# Antibody variants against a RelE/ParE family toxin

Target, a type II toxin-antitoxin system RelE/ParE family toxin from Veillonella: MTIKTYTSIHTEKFNKELHQQILYVAMQFSKETALQVKENIQTAILNLQLHPYMGTTPKIRNLKDNDFRMLILNKIIIFYTVVEETKTIYLLSIVDQRQDYINILNGL

Starting antibody Fv, with VH and VL each numbered sequentially: VH: QVELVQSGAEVKKPGESLKISCKGSGYTFTIFIIGWVRQAPGKGLEWMGEIDPLEGDTEYSPSFQGQVTISADKSISTAYLQWSSLKASDTAMYYCARKGNYQPALAYWGQGTLVTVSS VL: DIALTQPASVSGSPGQSITISCTGTSSDDDWELGVSWYQQHPGKAPKLMIYEDSKRPSGVSNRFSGSKSGNTASLTISGLQAEDEADYYCSSRYIGIVITVFGGGTKLTVL

Structure prediction before any mutation:
């Protein structure tokens, strides 16, 4: 890894949720549209590796660790954390913004 | 470069229909929500609603629910705001806007479409 | 209802600092996606000046700063200049109900 980018690590939960989002788009619209959405999410993750702190901090987390960050991509929220010691981002969850993200944060 | 270009000014009479447009360029149109903002003469900004161009689903401010229709044609990267029957009170400047890439604020704005409804 | 309250007008002299407030109508420390601030000159589209309480977009002067404490957000403009004379709007977006709200706007006059 170059000194300009952080390593990204995907949790199993994140991977399952990403697959569900892409499958939904493929089933409802087209494979071509689903690939475009997937590419946009991959590009967002690459940008996050370059700028790991560009996500916002959730406002309601007084009962939990305040390490979590959110990258807001249109209707989708990517929850992640940064481990500065290892220059690593951990991709924790990817959900539709209409879900109750407070419960999602509590379950992380 | 992200650009939102709106259709030209309109002068209408009460009871007429109208559909104004907002064409997005310099980005992938289907992956970003487009919002509509109204500004009556001498008044503040009012969020009207938004559309997800990929799925076509909309959200409306309670103040505008049932008053206008927001739609999109993703094949030509264009969002629309339309009225079936205009009222004099619809006289306003109308902006389309797109959120920033990775944050919710409206970073990109169209130039505005002035709609004048008068007898 | 969700509403953001701003003073109708503020004024200052060139070189001074001024602060514009924006207050929610509930004790909603859950301004979920933070507050944003827009500048609008007459006849022009709004311009984003601050997002996520205190972040500046590329190309926005560091004379503009934002903060939030409890239910009140503040936009501070230091070193006032004549071109800062404009209308300023705060805004917030709520995820759960998926709406965006603007404050009523504040006219800044530079005397």
């Amino acid at each position: 890894m170059t000194i300009k980018t952080y390593t990204s690590i995907h949790t199993e939960k994140f991977n399952k949720e990403l697959h569900q989002q892409i499958l939904y788009v493929a089933m409802q619209f087209s494979k071509e549209t689903a690939l475009q959405v997937k590419e946009n999410i991959q590009t967002a993750i690459l940008n996050l590796q370059l700028h790991p702190y560009m996500g916002t901090t959730p406002k309601i987390r007084n009962l939990k660790d305040n390490d979590f960050r959110m990258l807001i991509l249109n209707k989708i929220i990517i929850f992640y954390t940064v481990v500065e010691e290892t220059k690593t981002i951990y991709l924790l969850s990817i959900v539709d913004q209409r879900q109750d993200y407070i419960n999602i944060l509590n379950g992380l | 470069q992200v650009e939102l270009v709106q259709s030209g000014a309109e002068v209408k009479k009460p009871g007429e229909s109208l559909k104004i447009s907002c064409k997005g360029s310099g980005y992938t149109f289907t992956i970003f929500i487009i919002g509509w903002v109204r500004q009556a003469p001498g008044k503040g900004l009012e969020w009207m609603g938004e559309i997800d161009p990929l799925e076509g689903d909309t959200e409306y401010s309670p103040s505008f629910q049932g008053q206008v229709t927001i739609s999109a044609d993703k094949s030509i990267s264009t969002a629309y705001l339309q009225w079936s029957s205009l009222k004099a009170s619809d006289t306003a400047m109308y902006y389309c806007a797109r959120k920033g890439n990775y944050q919710p604020a409206l970073a990109y704005w169209g130039q505005g479409t002035l709609v004048t409804v008068s007898s | 209802d969700i509403a953001l309250t701003q003073p109708a007008s503020v004024s200052g002299s060139p070189g001074q600092s001024i602060t514009i407030s924006c207050t929610g109508t509930s004790s909603d420390d859950d301004w979920e996606l933070g507050v944003s601030w827009y500048q609008q000159h007459p006849g022009k589209a709004p311009k984003l000046m601050i997002y996520e309480d205190s972040k500046r977009p590329s190309g926005v002067s560091n004379r503009f700063s934002g903060s939030k404490s409890g239910n009140t957000a503040s936009l501070t403009i230091s070193g006032l200049q004549a071109e800062d004379e404009a209308d300023y709007y705060c805004s917030s977006r709520y995820i759960g109900i998926v709406i965006t709200v603007f404050g009523g706007g504040t006219k800044l006059t530079v005397l």

All structures and outcomes are computed rather than measured, with each effect drawn from comparing predicted interfaces.

## Round 1

Problem: VH Tyr102, in CDR-H3, rests against target Ala44, Asn47, Met54, Leu71 and Leu73 and hydrogen-bonds to Asn47. Is phenylalanine in its place a neutral change?

Solution: No, it is predicted to be detrimental. The variant cannot be placed reliably on the target. Only the hydroxyl is removed, suggesting that its hydrogen bond matters.

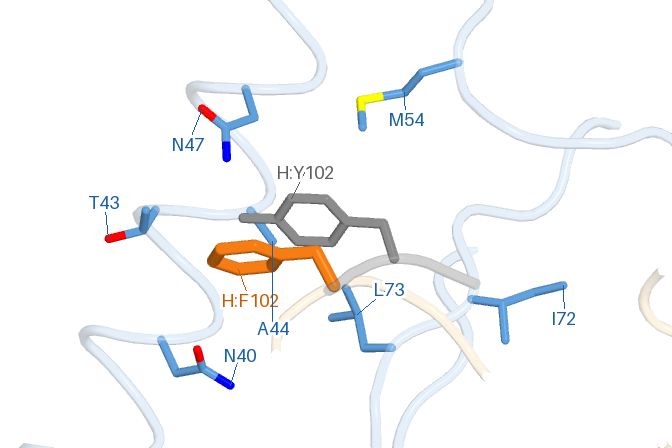
Phenylalanine (orange) in place of VH Tyr102 (gray), with target Ala44, Asn47, Met54 and Leu73 (blue). Dashes in these pictures mark polar contacts in a single prediction; the description keeps to bonds found in a majority of the models.

## Round 2

Problem: VL Trp31, in CDR-L1, only grazes target Lys59. How would you rate tyrosine in its place?

Solution: Highly beneficial, by prediction, and it becomes the running best. VL Tyr31 lies against target Asp100, Tyr101 and Ile102 and hydrogen-bonds to Asp100, while VL Arg93 gains a hydrogen bond to target Gln97. A smaller, hydroxyl-tipped ring seems to suit this partly polar patch.

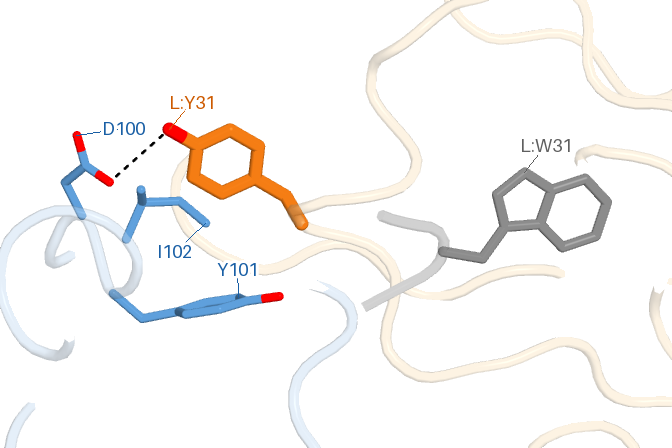
Tyrosine in place of VL Trp31, with target Asp100, Tyr101 and Ile102 and the old binder overlaid on the new pose.

## Round 3

Problem: In CDR-L3, VL Ile95 touches target Ile77, Gln97 and Tyr101, and VL Val98 touches target Gln97 and Arg98. With histidine in place of Ile95 and isoleucine in place of Val98, is binding more or less avid?

Solution: Less avid, as modelled. VL His95 hydrogen-bonds to the target backbone but leaves target Ile77, while VL Ile98 keeps the same partners. Lost nonpolar contact may be responsible, though neither mutation is tested alone.

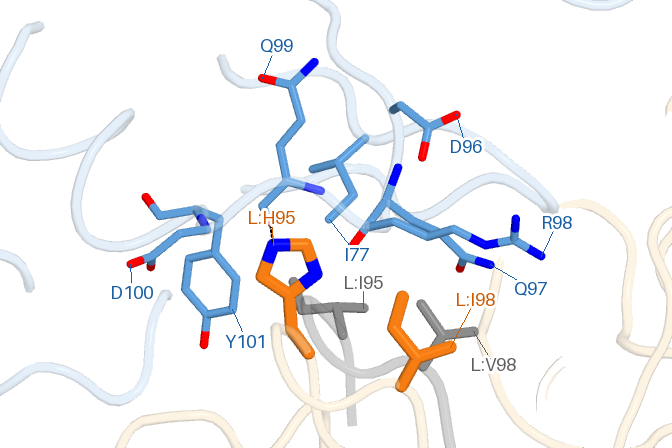
Histidine and isoleucine in place of VL Ile95 and Val98, with target Ile77, Gln97, Arg98 and Tyr101.

## Round 4

Problem: VH Glu55, in CDR-H2, touches target Phe29 and forms a salt bridge with target Lys75; VH Asn101, in CDR-H3, has no stable contact. Is binding worse or better with threonine in place of Glu55 and glutamine in place of Asn101?

Solution: Predicted binding is better, and both join the running best. VH Thr55 keeps the Phe29 contact without the salt bridge, VH Gln101 finds no steady partner, and VH Leu54 gains target Gln36. These contacts do not clearly explain the improvement or assign it to either mutation.

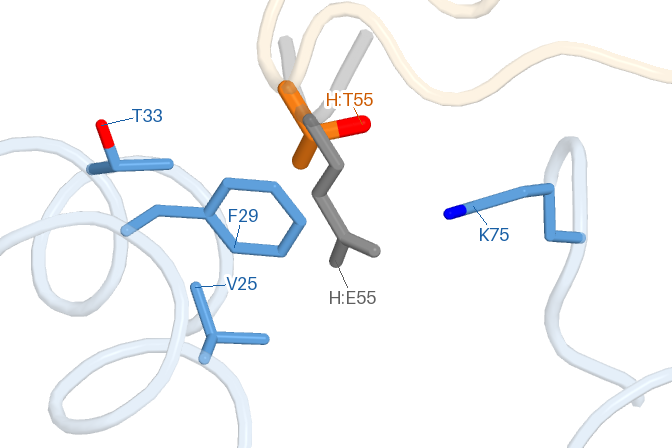
Threonine in place of VH Glu55, with target Phe29 and Lys75.

## Round 5

Problem: VL Asp30 touches target Ile60 and makes a backbone hydrogen bond to target Tyr101; VL Tyr31 touches target Tyr101 and Ile102. Is glycine in place of Asp30, with isoleucine in place of Tyr31, neutral?

Solution: No, the pair is computed to be detrimental. VL Gly30 has no lasting contact, and VL Ile31 meets target Tyr101 and Leu105. Either the missing ring or a more flexible loop could contribute.

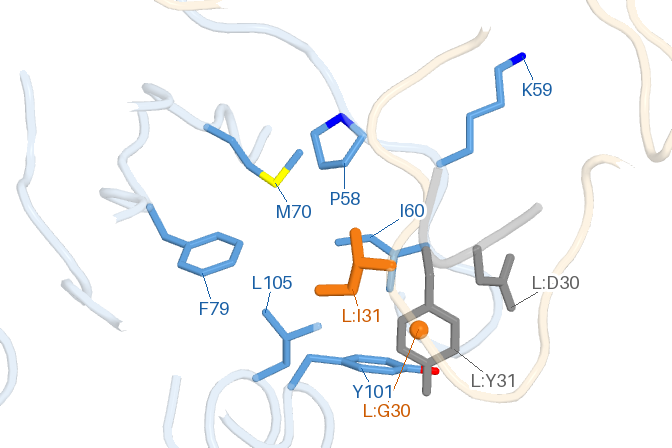
Glycine and isoleucine in place of VL Asp30 and Tyr31, with target Ile60, Tyr101 and Leu105.

## Round 6

Problem: VH Ile31, in CDR-H1, hydrogen-bonds through its backbone to target Asn74. How does tyrosine in its place rate?

Solution: About neutral in the prediction, so it is not kept. Tyrosine retains that bond and leans on target Asn40. Extra bulk here apparently adds little.

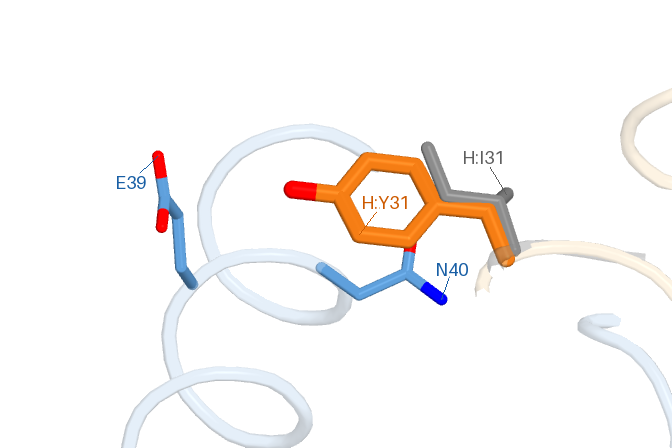
Tyrosine in place of VH Ile31, with target Glu39 and Asn40.

## Round 7

Problem: VL Tyr31 sits against target Tyr101 and Ile102. With leucine in its place, does the antibody bind more or less avidly?

Solution: Far less avidly, the prediction suggests. Leucine makes no steady contact, the binder shifts, and VH Asp57 loses its salt bridge to target Lys75. Hydrophobicity alone seems unable to replace tyrosine's shape and hydroxyl.

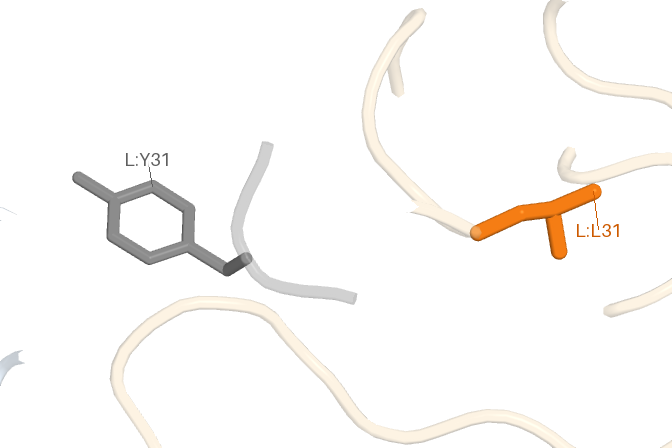
Leucine in place of VL Tyr31, with the old binder overlaid on the new pose and no target residue near enough to draw.

## Round 8

Problem: VH Asp52, in CDR-H2, touches target Lys75. Is binding worse or better with glutamate in its place?

Solution: Neither; modelled binding is about unchanged, and aspartate stays. Glutamate instead touches and hydrogen-bonds to target Asn74, while VH Glu59 pairs with target Lys75, probably an even trade.

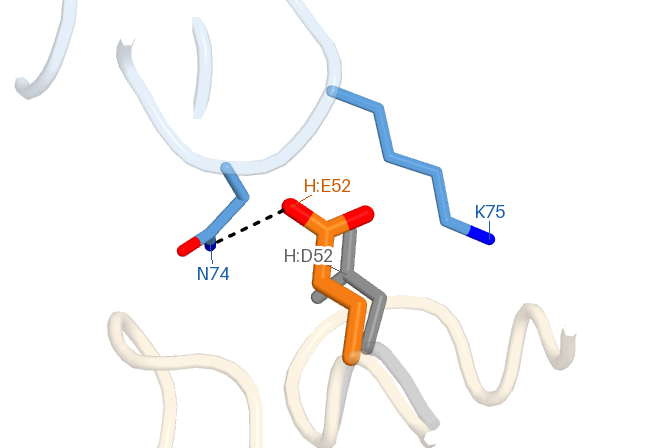
Glutamate in place of VH Asp52, with target Asn74 and Lys75.

## Round 9

Problem: The VH Ile31 backbone bonds to target Asn74, and VH Asp57, in CDR-H2, forms a salt bridge with target Lys75. Is asparagine in place of Ile31, with glutamate in place of Asp57, neutral?

Solution: No, it is predicted to be beneficial, and both enter the running best. The old bonds persist, while VH Asn31 hydrogen-bonds to target Asn40, VH Glu57 reaches target Phe29, and VH Thr55 hydrogen-bonds to target Lys75. The polar amide, the longer acid or both may help.

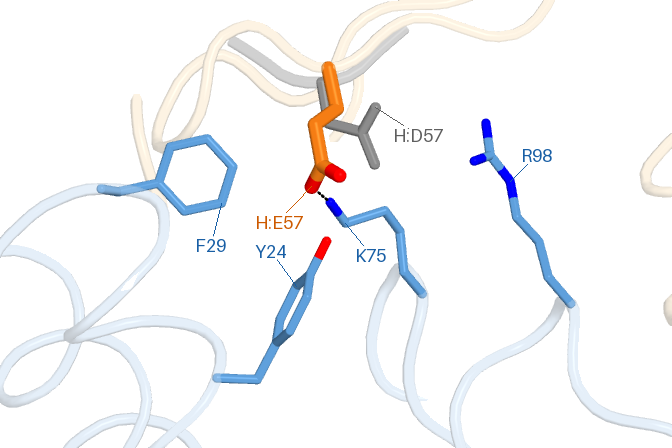
Glutamate in place of VH Asp57, with target Phe29, Lys75 and Arg98.

## Round 10

Problem: VH Ile33, in CDR-H1, touches target Asn74 and bonds to it through the backbone. How would you rate tyrosine in its place?

Solution: Harmful, as computed. Tyrosine keeps both contacts and reaches target Lys75, but VH Asp52 and Thr55 lose their bonds to that lysine. The ring probably crowds this polar network.

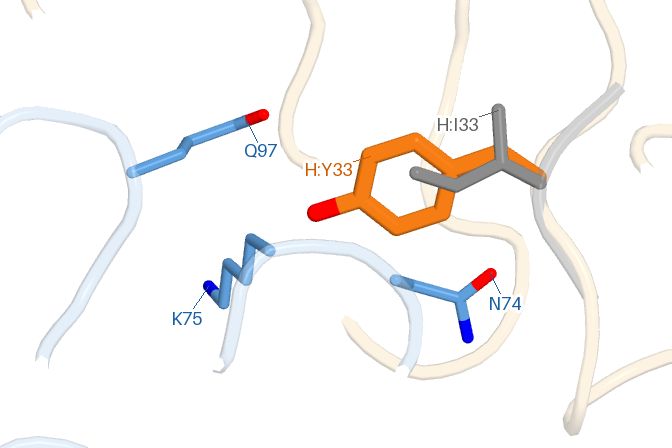
Tyrosine in place of VH Ile33, with target Asn74, Lys75 and Gln97.

## Round 11

Problem: VH Lys99, in CDR-H3, brushes target Asn74, and VL Asp30 touches target Ile60. With methionine in place of Lys99 and isoleucine in place of Asp30, is binding more or less avid?

Solution: Apparently neither; predicted binding is similar, and the pair is not kept. VH Met99 settles against target Asn74, while VL Ile30 has no steady partner. Target Lys75 exchanges VH Asp52 and Thr55 for VH Glu59, so gains and losses may cancel.

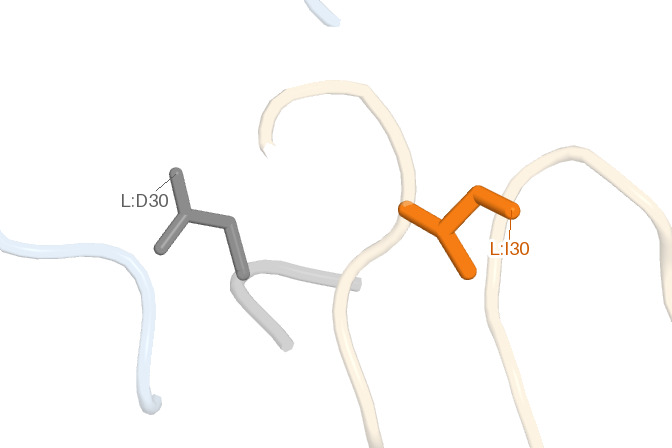
Isoleucine in place of VL Asp30, with the old binder overlaid on the new pose and no target residue within drawing range.

## Round 12

Problem: VL Glu52, in CDR-L2, rests on target Thr56. Is binding worse or better with arginine in its place?

Solution: Far worse, by prediction. Arginine hydrogen-bonds to target Asn66, the binder shifts, and VH Ile33 and Asp52 lose bonds to target Asn74 and Lys75. A long, positive side chain may be poorly suited to a loop facing target Lys59.

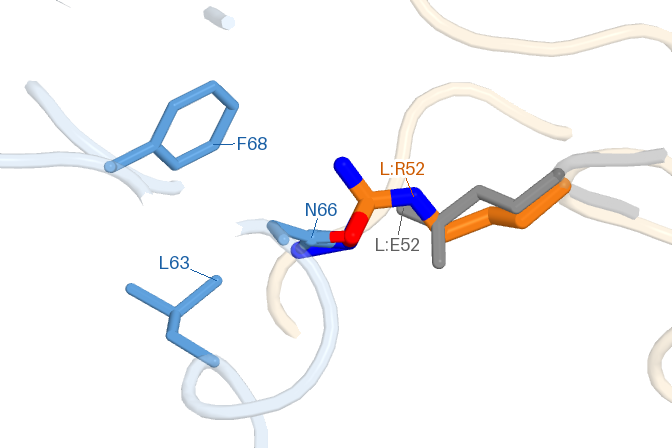
Arginine in place of VL Glu52, with target Leu63, Asn66 and Phe68 and the old binder overlaid on the new pose.

## Round 13

Problem: VL Asp30 lies against target Ile60. Is glutamate in its place a neutral change?

Solution: Yes, roughly neutral as modelled, and aspartate stays. Glutamate keeps the same charge and contact, so its added length seems to matter little.

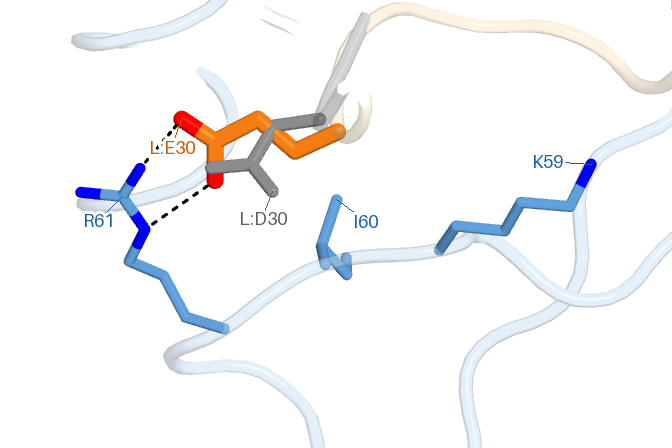
Glutamate in place of VL Asp30, with target Lys59, Ile60 and Arg61.

## Round 14

Problem: VH Tyr102 nestles among target Ala44, Met54, Leu71 and Leu73, touching and hydrogen-bonding to target Asn47. How does glutamate in its place rate?

Solution: It is expected to be harmful. Glutamate keeps the hydrogen bond but loses packing against target Asn47 and Leu71, and brings charge into largely nonpolar surroundings. Together with round 1, this suggests that both ring and hydroxyl matter.

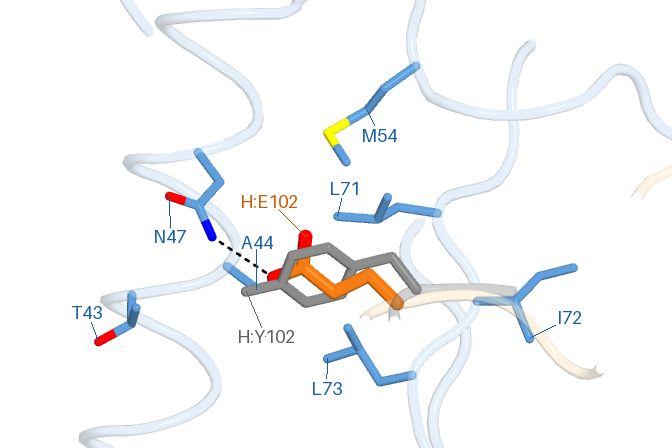
Glutamate in place of VH Tyr102, with target Ala44, Asn47, Met54, Leu71 and Leu73.

## Round 15

Problem: VL Leu33, in CDR-L1, touches target Met70 and Ile72. With methionine in its place, is binding more or less avid?

Solution: Apparently neither; computed binding is about the same, and leucine stays. Methionine keeps both contacts and adds target Tyr101. Either nonpolar side chain seems adequate.

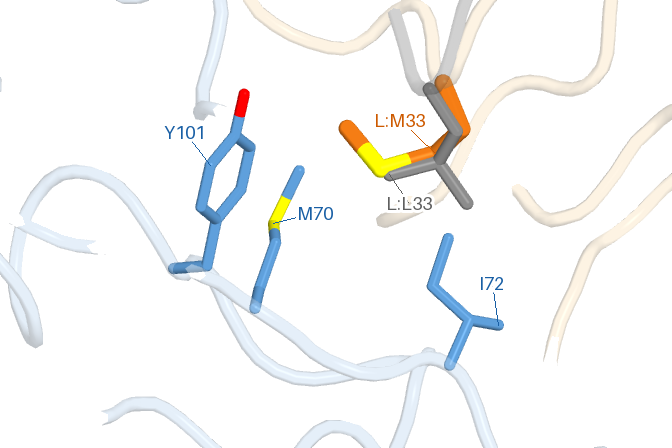
Methionine in place of VL Leu33, with target Met70, Ile72 and Tyr101.

## Round 16

Problem: VH Thr55 touches target Phe29 and hydrogen-bonds to target Lys75; VH Gln103, in CDR-H3, bonds backbone to backbone with target Ile72. Is binding worse or better with tyrosine in place of each?

Solution: Worse, in the prediction. VH Tyr55 touches target Val25, Phe29 and Arg98 but loses the Lys75 bond, as does VH Asp52. VH Tyr103 only skims target Ile72. Bulk may disrupt polar bonds at either site.

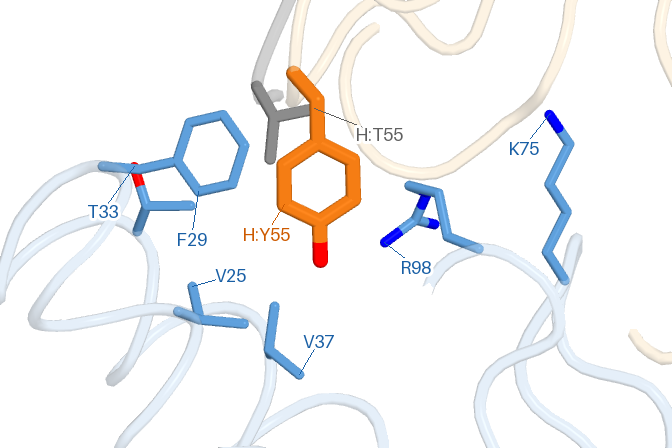
Tyrosine in place of VH Thr55, with target Val25, Phe29, Lys75 and Arg98.

## What this target wants

The overall best carries VH Asn31, Thr55, Glu57 and Gln101 and VL Tyr31, from rounds 2, 4 and 9, and is predicted to bind far better than the start.

Its sequence: VH: QVELVQSGAEVKKPGESLKISCKGSGYTFTNFIIGWVRQAPGKGLEWMGEIDPLTGETEYSPSFQGQVTISADKSISTAYLQWSSLKASDTAMYYCARKGQYQPALAYWGQGTLVTVSS VL: DIALTQPASVSGSPGQSITISCTGTSSDDDYELGVSWYQQHPGKAPKLMIYEDSKRPSGVSNRFSGSKSGNTASLTISGLQAEDEADYYCSSRYIGIVITVFGGGTKLTVL

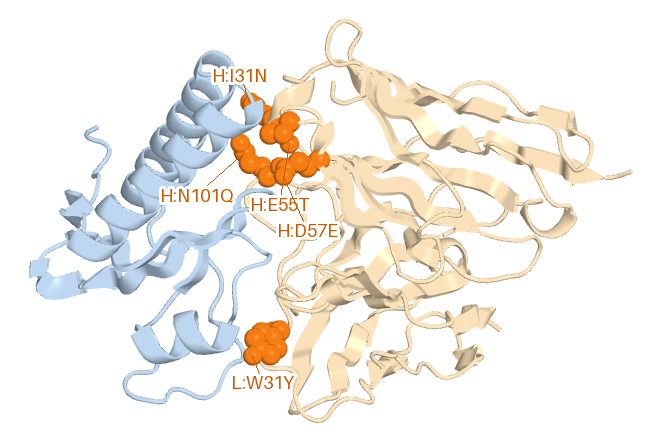
The final complex, with the target pale blue, the binder pale orange and side chains that differ from the start as orange spheres.

The predictions favor tyrosine at two positions: VH 102, in a largely nonpolar site with a hydrogen bond to target Asn47, and VL 31, against target Tyr101. Around target Lys75 they favor acidic or small polar side chains, namely VH Asp52, Thr55 and Glu57, with VH Asn31 and Ile33 holding target Asn74 through their backbones. Nonpolar residues suit VL 33, on target Met70 and Ile72, and probably VL 95, on target Ile77. The evidence for VH Asn31, Thr55 and Glu57 and VL Ile95 comes only from paired mutations.

The predictions disfavor replacing either tyrosine, placing arginine at VL 52, and adding bulky rings beside target Lys75. An extra contact often brings no predicted gain, especially when it displaces an existing polar bond.